# Substitutions in a nanobody against a Rhodococcus plasmid activator

The surface this nanobody covers is built largely from β-strands, with hydrophobic side chains set among polar and charged ones. It belongs to the plasmid replication, integration and excision activator of Rhodococcus erythropolis. Every structure and binding outcome here is computed, and none comes from measurement.

Target: MALKAAGNVIPDSSAYEYRAVQVEPKMVRKDPEDPNSEQFQKQKDGTPVWSIDCIRVDRASGNKAIVTVTVPDVMEPDVAGPVEFSEMIAGFWVSRSGSGMWFSASAVASL

Starting nanobody: EVQLVESGGGVVQPGGSLRLSCVASRITISRSLMAWYRQTPGNQRDWLATINRRGNPFYADSVKGRFTVSRDNAKNTVYLQMNSLRPEDTALYYCRDNTHRYWGQGTLVTVSS

Co-folded model of the target and the binder:
């Protein structure tokens, strides 16, 4: 369980394997409160951010899930299949239409 | 409004086949990661299959070899071909556009003799 006031959680990297299945620019709106406002690729300190869609495999159970991990990189990451993420962080989001987790990492590399 | 509408569910005997369809309206899914899930009462939705924008499919172990996911971007549609159905496959089946985070309404599949 993530604590709202305590910040984000650090997922146990040894518990999971990740296989990249799709990479796309992470798009955000110029005005987050206006659904019709112009969209841009998200930046982190001037670096473009990418969404890496993955099959996540729990090493203990073999259970699979779809997760998306965002990563800053000056170029689109050229990854497919087994990958490793550096410095992964997870958090929770809540909205009127639902809730869920988000994941980010500082880097991604093919294994 | 954006809609994903599943169809093709029904009642079938064990060993039978069904083909589910998921048609999107008011959103284009051609670049989306599309997925199929199923749910039984009292349980979370279970991931079954995913197909990326290039048409590459990925499967949960429980359905690999029996289910086939495919897409027809010209029809804005995703399919799930389900073969060798078992009573354990009885569930409400959902389509999801994972990229835009939309769910369909579900279509019921019942496998019983």
């Amino acid at each position: 369980m993530a604590l709202k006031a305590a910040g984000n959680v650090i997922p146990d990297s040894s518990a999971y394997e990740y296989r990249a299945v799709q990479v796309e620019p992470k798009m955000v709106r110029k005005d987050p409160e206006d659904p019709n406002s112009e969209q841009f690729q998200k930046q982190k300190d001037g670096t473009p951010v990418w969404s890496i869609d993955c099959i996540r495999v729990d090493r203990a159970s073999g259970n699979k899930a779809i997760v998306t991990v965002t990563v800053p990189d000056v170029m689109e990451p050229d990854v497919a299949g087994p990958v490793e993420f550096s410095e992964m962080i997870a958090g929770f989001w809540v909205s009127r239409s639902g809730s869920g987790m988000w994941f980010s990492a500082s880097a991604v590399a093919s294994l | 409004e954006v809609q994903l509408v599943e169809s093709g569910g029904g009642v079938v005997q064990p060993g039978g086949s069904l083909r589910l369809s998921c048609v999107a309206s008011r959103i284009t899914i051609s670049r989306s990661l599309m997925a199929w899930y199923r749910q039984t009462p009292g349980n979370q939705r279970d991931w079954l299959a995913t197909i990326n924008r290039r048409g590459n499919p990925f499967y949960a172990d429980s359905v690999k070899g029996r289910f086939t996911v495919s897409r027809d971007n010209a029809k804005n549609t995703v399919y799930l071909q389900m073969n060798s159905l078992r009573p354990e496959d009885t569930a409400l089946y959902y389509c999801r556009d994972n990229t835009h985070r939309y769910w369909g309404q579900g279509t019921l599949v019942t496998v019983s003799s």

Numbering runs sequentially along each chain. At the start, the binder's Arg31, Leu33, Asn52 and Arg53 gather around target Gln22, while its Trp47 and Phe58 rest against target Ile55. Each design is built from, and compared with, the best design so far.

## Design 1: Ile29Val

With Ile29Val, predicted binding comes out weaker than for the starting nanobody. Neither side chain at this CDR1 position keeps a contact with the target, so the contacts leave the loss unexplained. Ile29 stays.

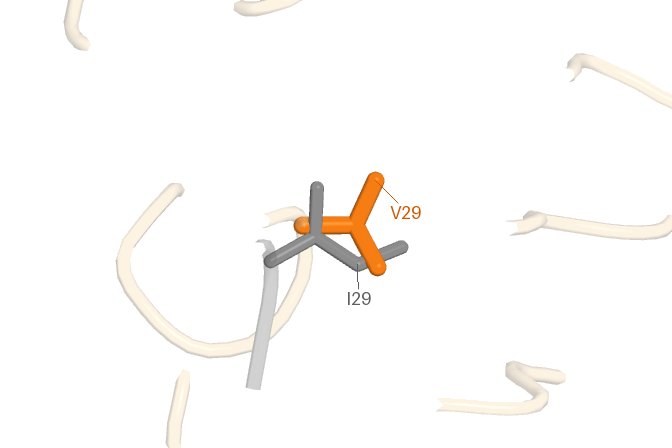
Ile29Val, with no target residue near enough to draw; close-ups show the old side chain in gray, the new in orange and target residues in blue. Each close-up shows one of several predicted models, with close polar atoms joined by dashes; the text goes by what most predictions agree on, which may be fewer bonds.

## Design 2: Asn56Glu

Asn56Glu improves predicted binding and is carried forward. This CDR2 position makes no lasting target contact before or after, so no direct interaction accounts for the gain.

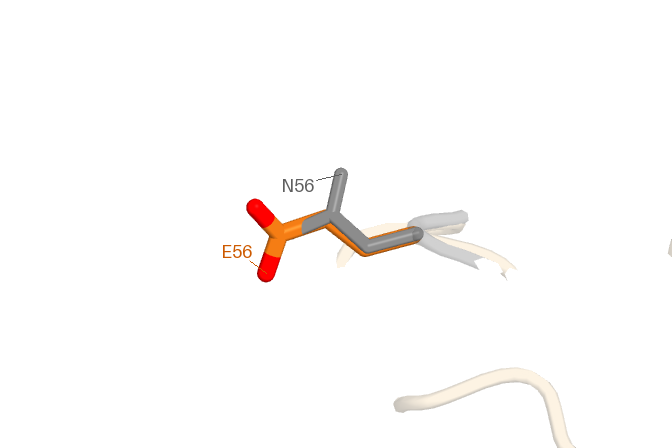
Asn56Glu, with no target residue within drawing range.

## Design 3: Arg31Gly, Thr50Ile and Phe58Arg

On this prediction, Arg31Gly, Thr50Ile and Phe58Arg would weaken binding. In CDR2, Ile50 gains packing against target Val21, Ile55 and Ile66, but Arg58 loses the phenylalanine's contact with Val21. The salt bridges that binder Arg31 and Arg53 were making to target Glu24 both disappear. These losses may outweigh the new packing, and the set is dropped.

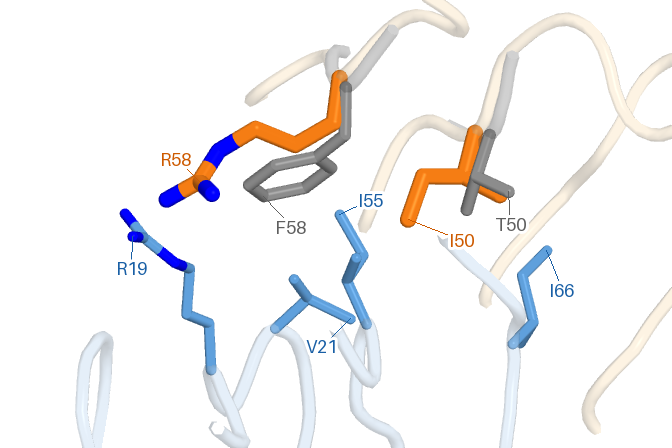
Phe58Arg and Thr50Ile beside target Arg19, Val21, Ile55 and Ile66.

## Design 4: Arg53Lys

Against the target, the Arg53Lys variant is predicted to perform better and becomes the best design so far. Like arginine, this CDR2 lysine forms a salt bridge with target Glu24 and hydrogen bonds with Gln22 and the Val23 backbone. A positive charge suits the acidic partner, but the unchanged contacts do not explain why lysine does better.

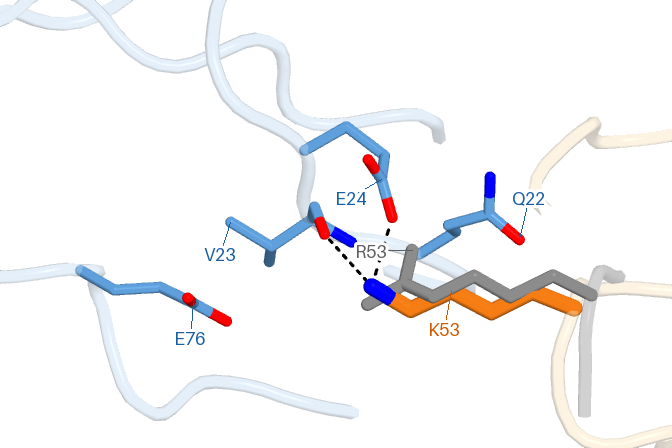
Arg53Lys with target Gln22, Val23, Glu24 and Glu76.

## Design 5: Arg101Ala

With Arg101Ala, computed binding comes out about equal to the best design so far. In CDR3, Arg101 now lies near the likewise positive target Lys26. Alanine removes that possible repulsion but makes no steady contact of its own, and is not adopted here.

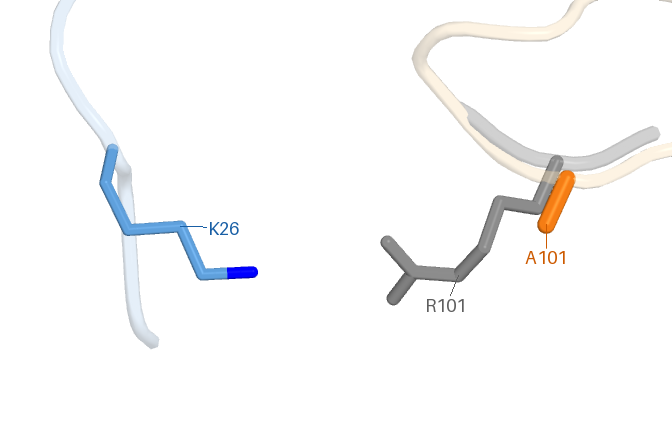
Arg101Ala near target Lys26.

## Design 6: Arg31Asp

Predicted binding deteriorates with Arg31Asp. This CDR1 position keeps its backbone hydrogen bond to target Gln22 but loses its salt bridge to Glu24, as does binder Lys53. An acid beside Glu24 probably suits this pose poorly, even though binder Thr99 gains a hydrogen bond there. Arg31 stays.

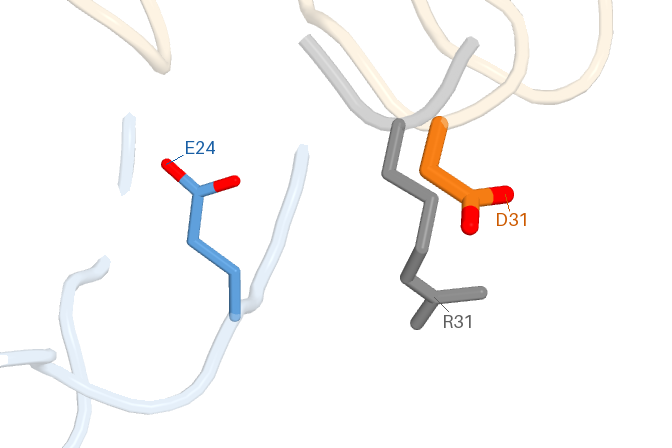
Arg31Asp next to target Glu24.

## Design 7: Ile29Val, Ser32Tyr and Arg101Ala

Together, Ile29Val, Ser32Tyr and Arg101Ala are expected to make binding much weaker. Val29 and Ala101 have no steady partners, and CDR1 Tyr32 only grazes target Gln22, as serine did. The unchanged binder Arg31 loses its bonds to Gln22 and Glu24, suggesting a disturbed loop. The set is dropped.

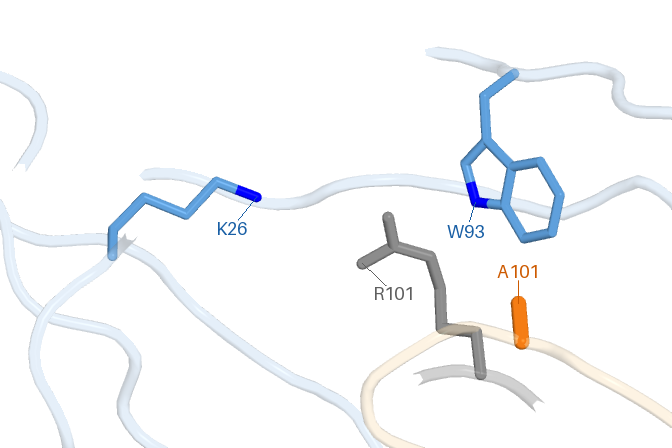
Arg101Ala with target Lys26 and Trp93.

## Design 8: Leu33Lys, Phe58Leu and Thr99His

The variant with Leu33Lys, Phe58Leu and Thr99His performs far worse in the prediction and is discarded. It has no reliable placement, so its contacts are unknown. CDR1 Leu33 had packed against target Val21, Gln22 and Asp53, and Phe58 against Val21 and Ile55, while CDR3 Thr99 made only glancing contacts. Altering both hydrophobic supports may be the problem.

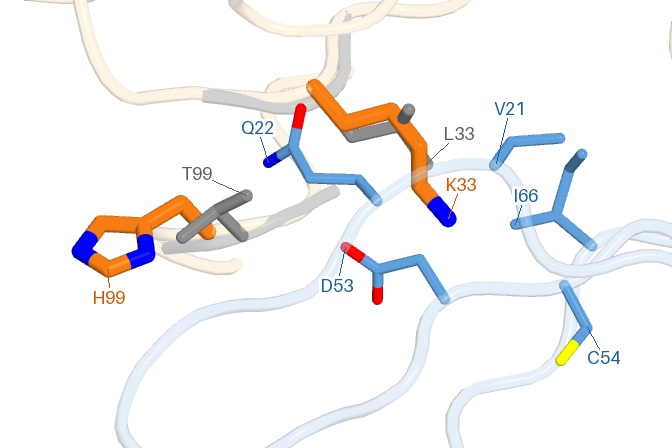
Leu33Lys and Thr99His overlaid on the earlier pose, with target Val21, Gln22, Asp53 and Ile66.

## Design 9: Asn52Tyr, Lys53Arg and Arg54Phe

With Asn52Tyr, Lys53Arg and Arg54Phe, predicted binding comes out far weaker, and all three are dropped. The binder's position is again uncertain. Asn52 had hydrogen-bonded to the backbone of target Val21, which Arg54 merely brushed. Two new rings in CDR2 may spoil that close fit.

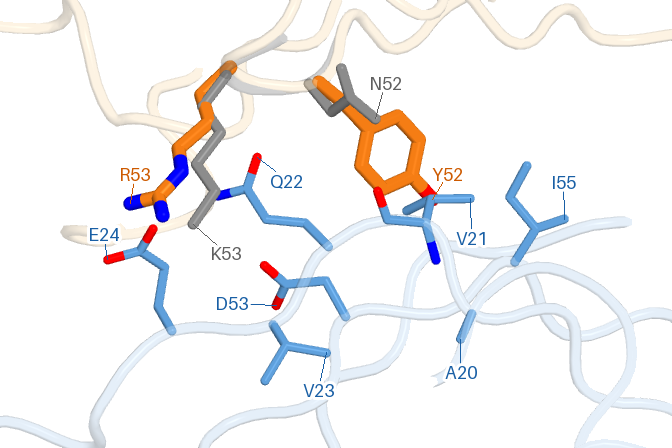
Asn52Tyr and Lys53Arg overlaid on the earlier pose, with target Val21, Gln22, Val23 and Glu24.

## Design 10: Lys53Tyr, Phe58Val and Thr99Gln

Lys53Tyr, Phe58Val and Thr99Gln sharply reduce predicted binding. Uncharged Tyr53 loses the salt bridge to target Glu24 and the hydrogen bond to Val23, while the smaller Val58 scarcely reaches Val21 and Ile55. A new hydrogen bond from Gln99 to target Asp53 apparently cannot compensate. None is kept.

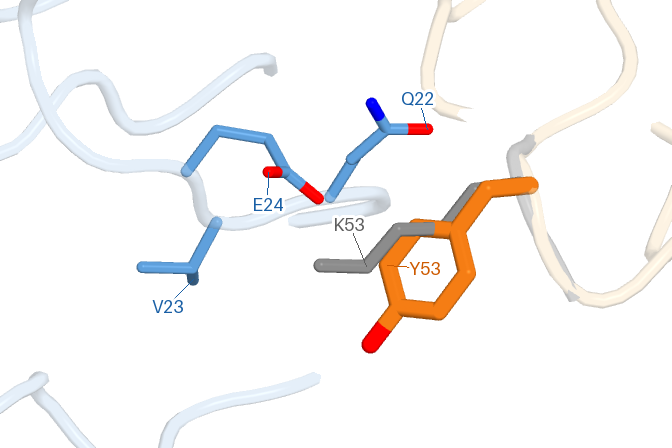
Lys53Tyr with target Gln22, Val23 and Glu24.

## Design 11: Leu33Tyr, Asn52Leu and Lys53His

On this prediction, Leu33Tyr, Asn52Leu and Lys53His would make binding far weaker, so they are dropped. No dependable pose emerges. Tyrosine adds bulk near target Gln22, leucine's side chain cannot hydrogen-bond to Val21, and mostly neutral histidine is a poorer partner for Glu24. Any of these could contribute.

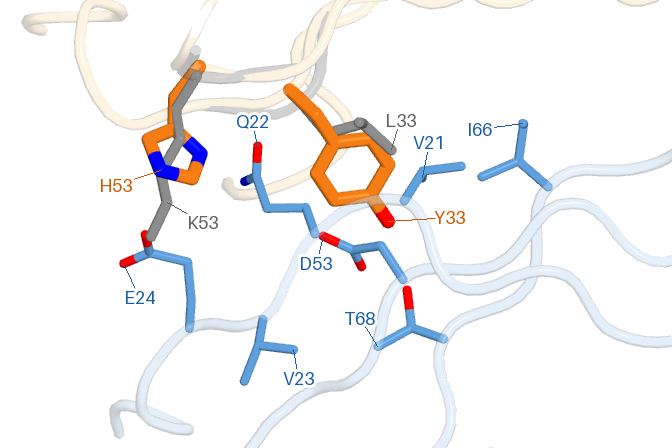
Leu33Tyr and Lys53His overlaid on the earlier pose, with target Val21, Gln22, Glu24 and Asp53.

## Design 12: Leu33Arg, Asn52Tyr and Lys53Asn

The Leu33Arg, Asn52Tyr and Lys53Asn variant is predicted to perform far worse and is set aside. It too cannot be placed with confidence. Arginine might in principle pair with target Asp53, but the set gives up leucine's compact shape, the small polar Asn52 and the charge facing target Glu24.

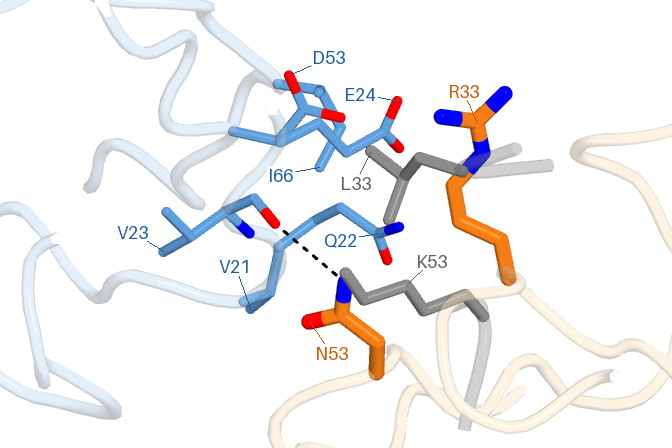
Lys53Asn and Leu33Arg with target Val21, Gln22, Glu24 and Asp53.

## Design 13: Arg31Asp, Ser32Tyr and Arg101Ala

With Arg31Asp, Ser32Tyr and Arg101Ala, predicted binding comes out stronger, and all three are carried forward. The pose shifts, leaving Asp31 and Tyr32 without steady contacts and Ala101 against target Trp93. In the framework, Tyr37 now packs against target Ala65 and hydrogen-bonds to the Ile66 backbone, while Gln44 meets target Asn63.

These gains seem to outweigh lost contacts, including binder Lys53 with target Val23 and binder Phe58 with target Ile55. Alone, Arg31Asp lowered predicted binding and Arg101Ala made no difference, so the benefit appears to depend on the combination.

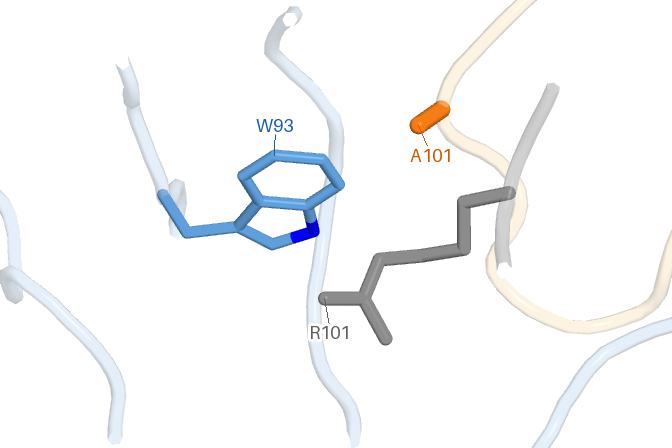
Arg101Ala beside target Trp93, with the old binder overlaid on the new pose.

## Design 14: Asp31Arg, Pro57Lys and His100Tyr

Computed binding declines with Asp31Arg, Pro57Lys and His100Tyr. Arg31 only skims target Glu24, and CDR2 position 57 still has no steady partner. In CDR3, His100 had packed against target Ile66 and hydrogen-bonded to Thr68, whereas the larger tyrosine does neither. That is a plausible cause, though untested alone, and the set is dropped.

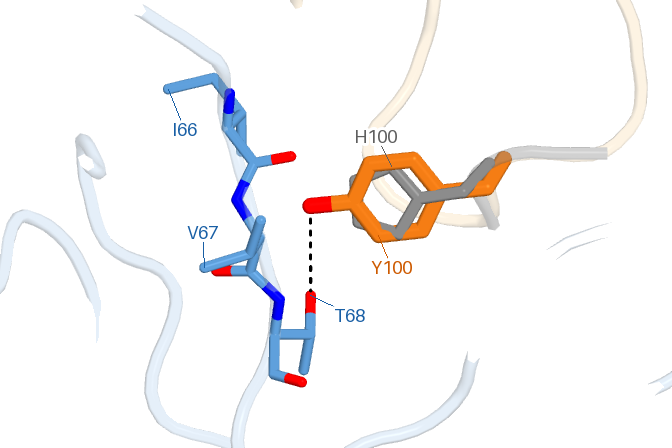
His100Tyr with target Ile66, Val67 and Thr68.

## Design 15: Leu33Phe

On this prediction, Leu33Phe would make binding far weaker. The ring keeps contact with target Asp53 but trades Gln22 for Ile66, and the pose shifts. Despite new contacts elsewhere, binder Asn52 loses its bond to the target Val21 backbone and binder Lys53 lets go of Gln22. The extra bulk probably displaces CDR2, so Leu33 stays.

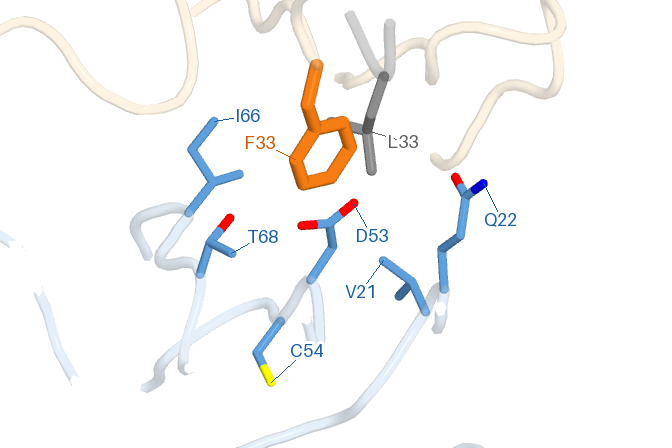
Leu33Phe among target Val21, Gln22, Asp53, Ile66 and Thr68.

## Design 16: Asp31Arg, Lys53Arg and Ala101Asp

Against the target, the Asp31Arg, Lys53Arg and Ala101Asp variant is expected to perform far worse and is dropped. Arg31 regains its backbone bond to target Gln22, and Arg53 bonds to Val23 but lacks the Glu24 salt bridge. Charged Asp101 leaves target Trp93. The pose shifts, and binder Tyr37 and Gln44 lose their framework contacts, which may explain much of the decline.

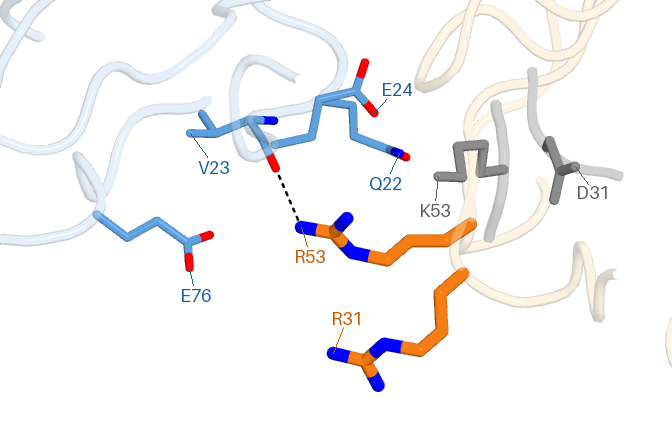
Lys53Arg and Asp31Arg with target Gln22, Val23, Glu24 and Glu76.

## The resulting nanobody

Design 13 is the best overall, carrying Arg31Asp, Ser32Tyr, Arg53Lys, Asn56Glu and Arg101Ala. Its interface is modelled with confidence, and its predicted binding is far stronger than the starting nanobody's.

Final sequence: EVQLVESGGGVVQPGGSLRLSCVASRITISDYLMAWYRQTPGNQRDWLATINKRGEPFYADSVKGRFTVSRDNAKNTVYLQMNSLRPEDTALYYCRDNTHAYWGQGTLVTVSS

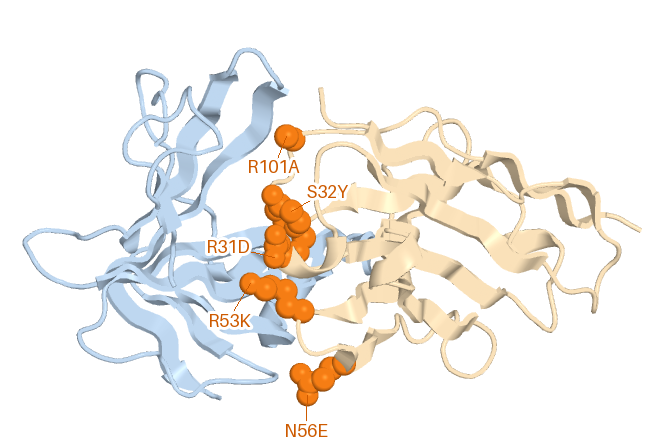
The final complex, with the target in pale blue, the binder in pale orange and side chains that differ from the start as orange spheres.

## What this target wants

Around target Val21, Gln22, Glu24 and Asp53, the predictions favor a compact hydrophobic Leu33, a small hydrogen-bonding Asn52, a positive Lys53 and an aromatic Phe58. The evidence is most direct for positions 33 and 53, the only ones of these changed singly.

The favored pose also uses the framework. Binder Tyr37, Gln44, Arg45, Asp46 and Trp47 hold the target strand from Asn63 to Ile66 through packing and hydrogen bonds, though none was varied. In CDR3, polar Asn98, His100 and Tyr102 bond to target Asp53, Thr68 and Ser97, respectively, while small Ala101 rests on Trp93.

The predictions argue against an aromatic ring at binder position 33, against replacing several residues around target Gln22 at once, and against combinations that give up the framework contacts. They favor keeping Asp31, Tyr32 and Ala101 as a set, along with Ile29 and Glu56, which matter to the outcome without any steady target contact.